# Nanobody substitutions against a Marispirochaeta Dps protein

An exposed leucine, set on a helix among polar and acidic neighbors, marked the binding site on the target, a DNA starvation/stationary phase protection protein (Dps) from Marispirochaeta. The binder was a nanobody of 112 residues. All structures and outcomes described here came from computational prediction, and none was verified by measurement.

Target sequence: MTKIEKMAQLVADLNVLNTKFHNLHWNVTGPNFQQLHLLTEASYNDFLEKYDELTERMKMLGKLPPASVKKYLELTKVQELADKEYSAVEVLKNVLEAYKFLKEEFTELRSLADAEGDFVTLALAEGYIGEFDKQIWFVSSMQR

Starting nanobody: EVQLVESGGGLVQAGGSLRLSCVASGITISNYLMAWYRQPPGNERDWVATIYRSGTAYADSVKGRFTVSRDNAKNTLYLQMNSLEPEDTATYYCWDWKKAIWGQGTLVTVSS

Modelled complex:
């Protein structure tokens, strides 16, 4: 998979994760509802910001990024959730899985960017990886 | 470098009030989910309150007594604590969600 193909997939992933986390945000039930309601909102706003940044980086590289829901669903590796209610335990599990997935995928993007000497894309990926790493730690701590 | 510095703790009688402050540097708190946690002596750190741009959330034990707020011009998070009880005795920490940074804490002691 090329750097540009990975970027296109990650643009789609961030967009679909925004929707997935809205589902969790609306449908969380049980203890800590309000805390998790705000947590998932903070996450989906962050995903949308990164979605815009990564998409614009593709434009700066002279590439045409995916920009339609149809294309996002074709490209994404993110699995959507059913339209139903979720317990606090289920929400935290899904949040943790999402951040682990993003860390792994952006680590691959960093490697592809490094191989091409694309230091700006590399720096973008490193910044995101650092933030995801901290979220993995935080969410893991909440599950205990 | 992100830093969070809590202040405003102290000794207060039951039924009294305190306002805690958390001054942030290296981040703009209005863009971030921020929280207060507390660690009672000999116990684990417990969630107290969360604030984000869309609203606030409170632990059941503090609802109606504590109010989280912020002053964006001063980049400062507040916890107004009213009707304090001895069970509120703890070290209080502010916390930033995005950077996962804790402050050093401020001690609140509530006497009978």
């Amino acid at each position: 998979m090329t750097k540009i193909e990975k970027m296109a997939q990650l643009v789609a992933d961030l967009n679909v994760l925004n929707t997935k986390f809205h589902n969790l945000h609306w449908n969380v039930t049980g203890p800590n509802f309000q805390q998790l309601h705000l947590l998932t909102e903070a996450s989906y706003n962050d995903f949308l910001e990164k979605y815009d940044e990564l998409t614009e980086r593709m434009k700066m590289l002279g590439k045409l990024p995916p920009a339609s829901v149809k294309k996002y669903l074709e490209l994404t590796k993110v699995q959507e959730l059913a339209d139903k209610e979720y317990s606090a335990v289920e929400v935290l599990k899904n949040v943790l899985e999402a951040y682990k997935f993003l860390k792994e995928e952006f680590t691959e993007l960093r490697s592809l960017a490094d191989a091409e000497g694309d230091f700006v894309t590399l720096a973008l990926a490193e910044g995101y990886i650092g933030e995801f790493d901290k979220q993995i730690w935080f969410v893991s701590s909440m599950q205990r | 470098e992100v830093q969070l510095v809590e202040s405003g703790g102290g000794l207060v009688q039951a039924g009294g009030s305190l306002r805690l402050s958390c001054v942030a540097s290296g981040i703009t708190i209005s863009n971030y989910l921020m929280a207060w946690y507390r660690q009672p002596p000999g116990n684990e750190r417990d969630w107290v309150a969360t604030i984000y741009r869309s609203g606030t959330a409170y632990a059941d034990s503090v609802k109606g007594r504590f109010t989280v707020s912020r002053d964006n011009a001063k980049n400062t998070l507040y916890l107004q604590m009213n009707s304090l009880e001895p069970e509120d005795t703890a070290t209080y920490y502010c916390w930033d969600w995005k950077k996962a940074i804790w402050g050093q804490g401020t001690l609140v002691t509530v006497s009978s």

Residues were numbered sequentially along each chain, without an antibody numbering scheme. Every substitution was made in the nanobody, and each variant was built on and compared with the template, meaning the best design up to that point.

## 1. Alanine in place of Tyr58

Tyr58, in CDR2, had no consistent contact with the target. In the alanine variant, the predicted interaction was greatly weakened, and the template was kept.

No reliable binding pose emerged. The contacts did not explain this, though the ring may have supported the nanobody's own structure beside CDR2.

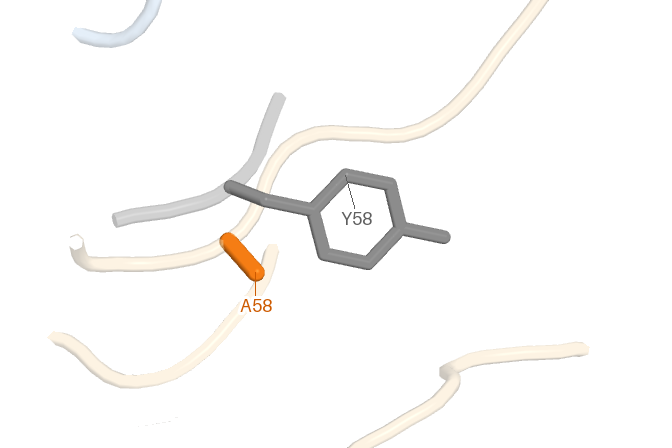
Alanine in place of Tyr58, with no target residue near enough to draw; close-ups show old side chains in gray, new ones in orange and target residues in blue. Each close-up shows one of several predicted models, with close polar atoms joined by dashes; some don't hold up in repeat predictions, and the text doesn't count them.

## 2. Asparagine in place of Ser54, leucine in place of Trp95

Ser54 in CDR2 hydrogen-bonded to the target's Glu41, and Trp95 in CDR3 rested against the target's Phe138. What the pair produced was much weaker predicted binding, and neither was retained.

The variant could not be placed on the target with confidence. Leucine may have been too small to replace the contact between aromatic rings, but its effect could not be separated from that of asparagine.

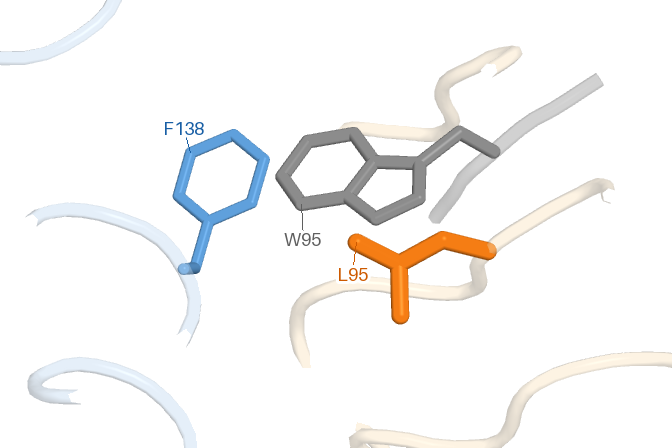
Leucine in place of Trp95, with the target's Phe138.

## 3. Alanine in place of Trp97, serine in place of Ala100

In CDR3, Trp97 lay against the target's Leu39, Tyr99, Gln135 and Phe138, and its backbone hydrogen-bonded to Gln135. Ala100 touched the target's Lys134. With these substitutions, the nanobody likely ranked far below the template as a binder, and both were dropped.

Its position on the target became uncertain. Removing a large ring that bridged target helices was a plausible cause, although the polar serine may have contributed.

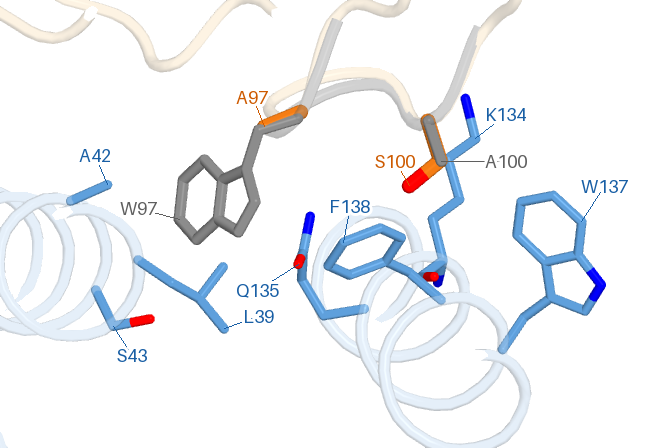
Alanine in place of Trp97 and serine in place of Ala100, overlaid on the template's pose near the target's Leu39, Lys134, Gln135 and Phe138.

## 4. Tyrosine in place of Ala57

Ala57 in CDR2 sat against the target's Gln34 and Gln35. Set against the template, tyrosine here was predicted to be far weaker and was discarded.

No dependable complex was obtained. Alanine's methyl group already reached the target helix, so there was probably no room for a ring.

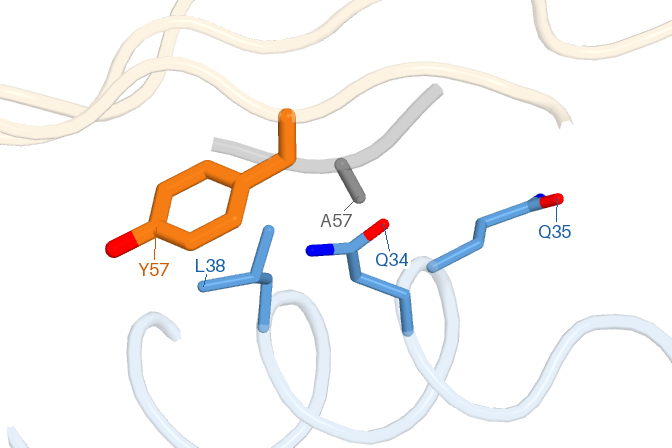
Tyrosine in place of Ala57, with the target's Gln34, Gln35 and Leu38.

## 5. Glycine in place of Ser30, phenylalanine in place of Lys99

Ser30 in CDR1 had no lasting target contact, while Lys99 in CDR3 formed a salt bridge with the target's Glu131. With this pair, the nanobody ended up binding better in the prediction, and the variant became the template.

Gly30 also stayed clear of the target, and Phe99 made a backbone hydrogen bond to the target's Lys134. The nanobody's Lys98 took over the bridge to Glu131, while its Trp97 left the target's Leu39 and gained Asp46. CDR3 may have settled into a better fit, but neither substitution could be credited alone.

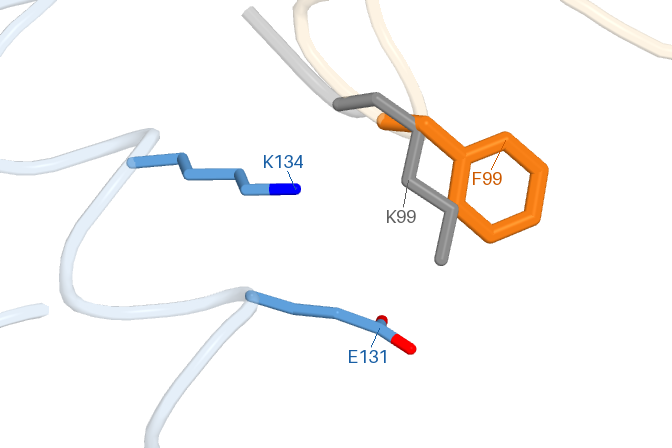
Phenylalanine in place of Lys99, with the target's Glu131 and Lys134.

## 6. Tryptophan in place of Tyr52

Tyr52 in CDR2 lay on the target's Glu41 and Ala42 and hydrogen-bonded to Asn45. In the tryptophan variant, the modelled interaction was severely weakened, so tyrosine stayed.

The prediction gave no trustworthy pose. Tryptophan is aromatic too, but its wider ring and lack of a hydroxyl probably suited this spot poorly.

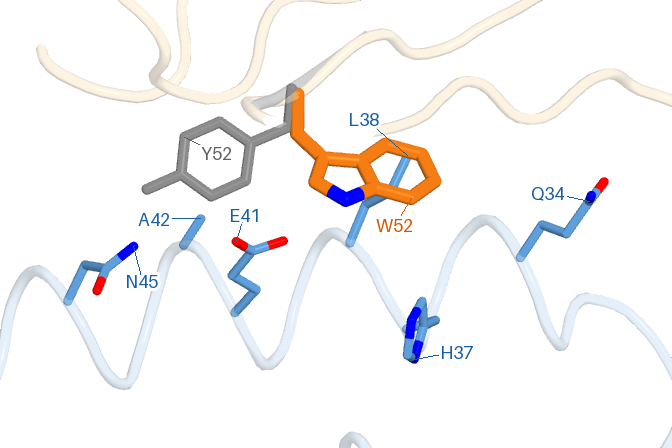
Tryptophan in place of Tyr52, overlaid on the template's pose near the target's Leu38, Glu41, Ala42 and Asn45.

## 7. Tyrosine in place of Leu33

Leu33 in CDR1 nestled against the target's Leu38, Leu39 and Ala42. What tyrosine produced there was weaker predicted binding, and the template stood.

Tyr33 touched the same residues. The nanobody's Trp97 regained the target's Leu39, and its Lys98 switched salt-bridge partners from Glu131 to Glu49. The bulkier ring may have fitted this nonpolar patch less well and nudged CDR3 aside.

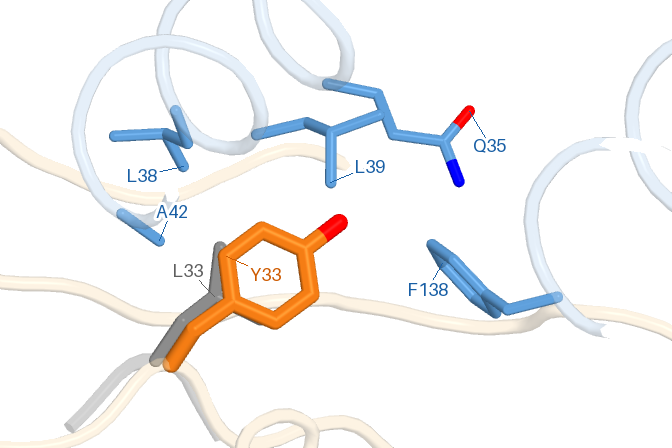
Tyrosine in place of Leu33, with the target's Leu38, Leu39, Ala42 and Phe138.

## 8. Aspartate in place of Tyr52

The template's Tyr52 still covered the target's Glu41 and Ala42 and bonded to Asn45. With aspartate, the nanobody likely fell far below the template as a binder, and the substitution was rejected.

No convincing pose remained. As with tryptophan, losing tyrosine's particular fit probably mattered, and aspartate would also have brought a negative charge close to Glu41.

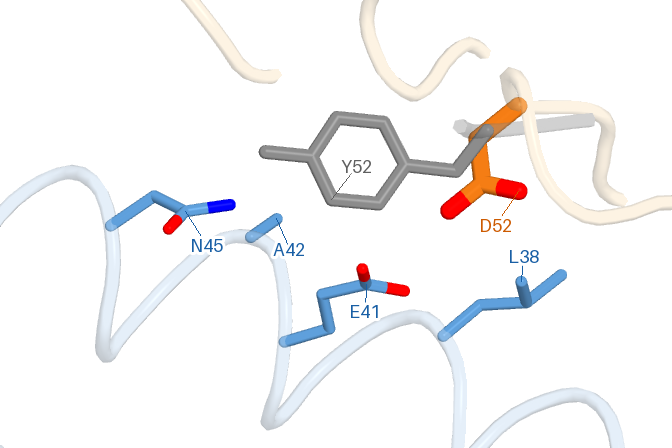
Aspartate in place of Tyr52, with the target's Leu38, Glu41, Ala42 and Asn45.

## 9. Threonine in place of Trp97, tyrosine in place of Phe99

Trp97 now touched the target's Ala42, Ser43, Asp46 and Gln135, with backbone and side-chain hydrogen bonding to Gln135. Phe99 bonded through its backbone to the target's Lys134. Against the template, this variant was computed to be much weaker and was set aside.

It had no well-defined placement. Tyrosine added only a hydroxyl, whereas threonine removed most of a broad contact surface, making the loss of Trp97 the likelier cause. Neither variant lacking that tryptophan changed it alone, however.

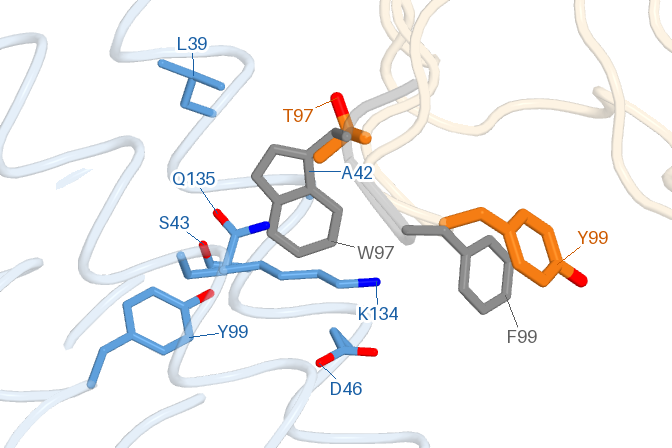
Threonine in place of Trp97 and tyrosine in place of Phe99, overlaid on the template's pose near the target's Ala42, Ser43, Asp46, Lys134 and Gln135.

## 10. Arginine in place of Tyr52, glycine in place of Ser54

Both original residues met the target's Glu41, Tyr52 by packing and Ser54 by a hydrogen bond, and Tyr52 also reached Ala42 and Asn45. As for this pair, the nanobody ended up with far worse predicted binding, and the template was unchanged.

The binding geometry was left unresolved. A positive charge near Glu41 apparently could not make up for what was removed. This agreed with the other replacements of Tyr52, though glycine may have shared responsibility.

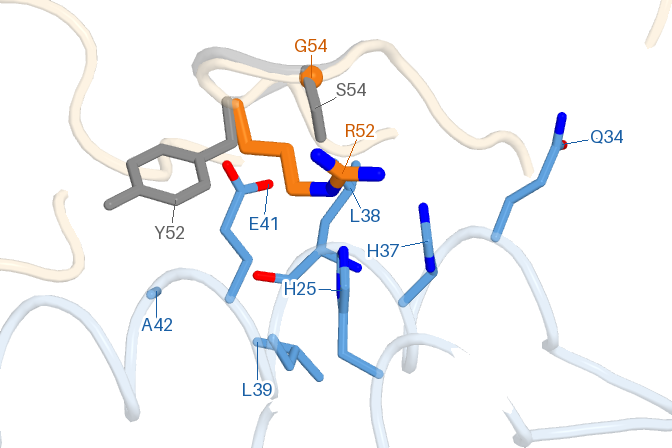
Arginine in place of Tyr52 and glycine in place of Ser54, overlaid on the template's pose near the target's Leu38, Glu41 and Ala42.

## 11. Methionine in place of Ala100

Ala100 in CDR3 touched only the target's Lys134. In the methionine variant, the predicted interaction was greatly strengthened, and this became the template.

Met100 kept that contact and extended to the target's Gln135 and Phe138. Its long, flexible, nonpolar side chain probably filled space that alanine had left empty, lying along the aromatic ring and the carbon stems of the polar residues.

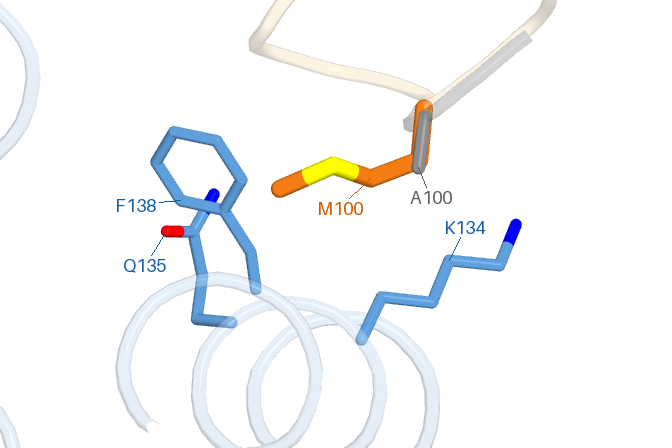
Methionine in place of Ala100, with the target's Lys134, Gln135 and Phe138.

## 12. Methionine in place of Leu33

Leu33 remained seated on the target's Leu38, Leu39 and Ala42. What methionine produced here was much weaker modelled binding, so leucine was retained.

The model found no secure pose. Since methionine is also nonpolar and similar in size, the patch seemed to depend on leucine's compact, branched shape.

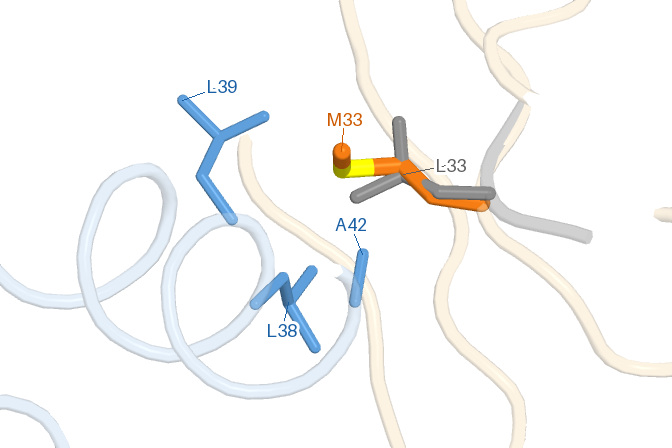
Methionine in place of Leu33, overlaid on the template's pose near the target's Leu38, Leu39 and Ala42.

## 13. Glutamate in place of Gly55

Gly55 in CDR2 only grazed the target's Leu38. With glutamate, the nanobody likely ranked above the template as a binder, and the variant was carried forward.

Glu55 lay against Leu38, although its charge came near the target's similarly charged Glu41. The nanobody's Ala57 also reached Leu38, and in its framework Tyr37 gained a hydrogen bond to the target's Gln35 and Trp47 a contact with Asn32. Hydrogen bonds from Ser54 to the target's Glu41 and from Trp97 to Gln135 disappeared. Better coverage of Leu38 and closer framework contact presumably outweighed those losses and the repulsion.

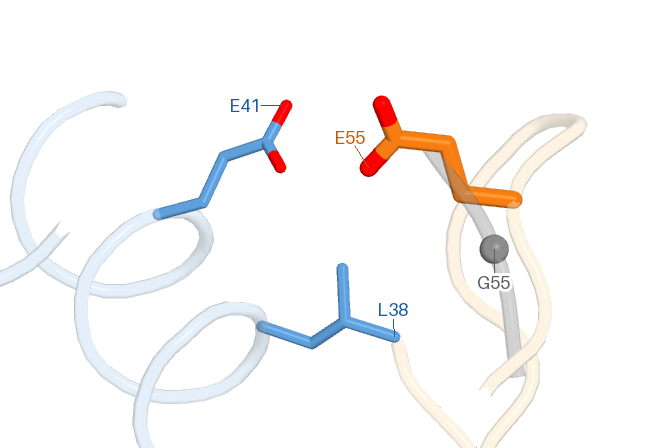
Glutamate in place of Gly55, with the target's Leu38 and Glu41.

## 14. Asparagine in place of Arg53

Arg53 in CDR2 just brushed the target's Asn45. Compared with the template, the asparagine variant was predicted to be about equivalent, and arginine was kept.

Asn53 made no persistent target contact. The position probably lay too far toward the edge of the interface for this exchange to matter.

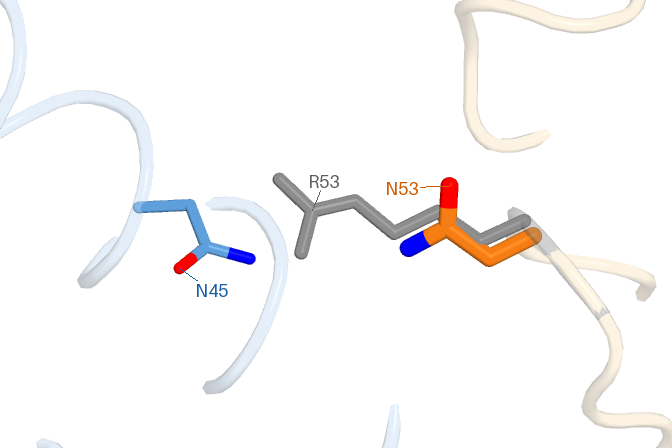
Asparagine in place of Arg53, with the target's Asn45.

## 15. Phenylalanine in place of Leu33

Leu33 again lay on the target's Leu38, Leu39 and Ala42. As for phenylalanine, the nanobody ended up binding far worse in the model, and the template stayed.

Phe33 reached the same patch, and the nanobody's Trp97 picked up contact with the target's Leu39 and a hydrogen bond to Gln135. However, its Trp95 lost Leu39, and its Trp47 and Asp60 lost packing and a backbone hydrogen bond, respectively, with the target's Asn32. Together with tyrosine and methionine, this suggested that leucine's shape let the surrounding interface seat properly.

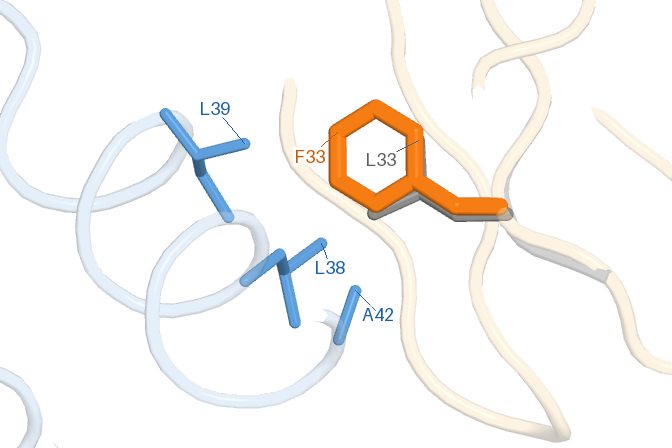
Phenylalanine in place of Leu33, with the target's Leu38, Leu39 and Ala42.

## 16. Isoleucine in place of Thr50, methionine in place of Thr56

In CDR2, Thr50 pressed on the target's Leu38, which Thr56 only skimmed. In this variant, the predicted interaction was weakened, and neither substitution was adopted.

Ile50 touched the target's Gln35 as well as Leu38, while Met56 remained marginal. The nanobody's Trp47 replaced Tyr37 in hydrogen bonding to Gln35, its Ala57 lost Leu38, and its Asp60 lost the backbone bond to the target's Asn32. Added bulk at position 50 may have displaced these neighbors, but the substitutions were not tried separately.

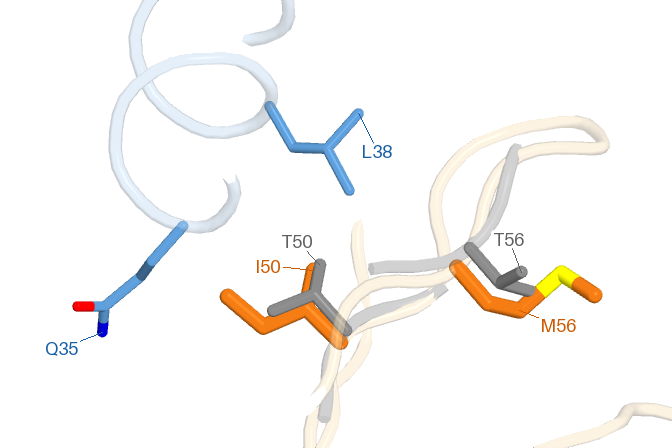
Isoleucine in place of Thr50 and methionine in place of Thr56, with the target's Gln35 and Leu38.

## The best design and what the target favored

The best design was variant 13, carrying Gly30, Glu55, Phe99 and Met100. It had a confidently modelled interface and was predicted to bind far better than the starting nanobody.

Final nanobody: EVQLVESGGGLVQAGGSLRLSCVASGITIGNYLMAWYRQPPGNERDWVATIYRSETAYADSVKGRFTVSRDNAKNTLYLQMNSLEPEDTATYYCWDWKFMIWGQGTLVTVSS

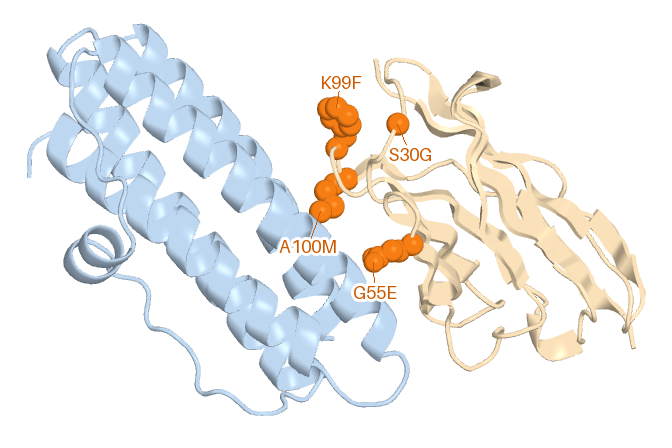
The whole final complex, with the target in pale blue, the nanobody in pale orange and side chains differing from the start as orange spheres.

The predictions favored close, shape-matched coverage of the target's Leu38, Leu39 and Ala42. Leucine suited nanobody position 33, with Thr50, Glu55 and a small Ala57 also surrounding Leu38. Position 52 called for tyrosine, lying over the target's Glu41 and Ala42 and bonding to Asn45. Framework residues Tyr37, Trp47 and Asp60 engaged the target from Asn32 to Gln35.

In CDR3, the predictions favored large, mostly nonpolar side chains. Trp95 spanned the target's Leu39 and Phe138, and Trp97 reached from Ala42, Ser43 and Asp46 to Gln135, although both were replaced only alongside other substitutions. Methionine at position 100, against the target's Lys134, Gln135 and Phe138, gave the clearest single gain. Charge pairing appeared secondary, since the final interface had no salt bridge.

The changes to avoid, on these predictions, were replacing Leu33 or Tyr52, putting a large ring at position 57, shrinking the CDR3 tryptophans, enlarging Thr50 and Thr56 together, and trimming Tyr58, even though it had no regular contact with the target.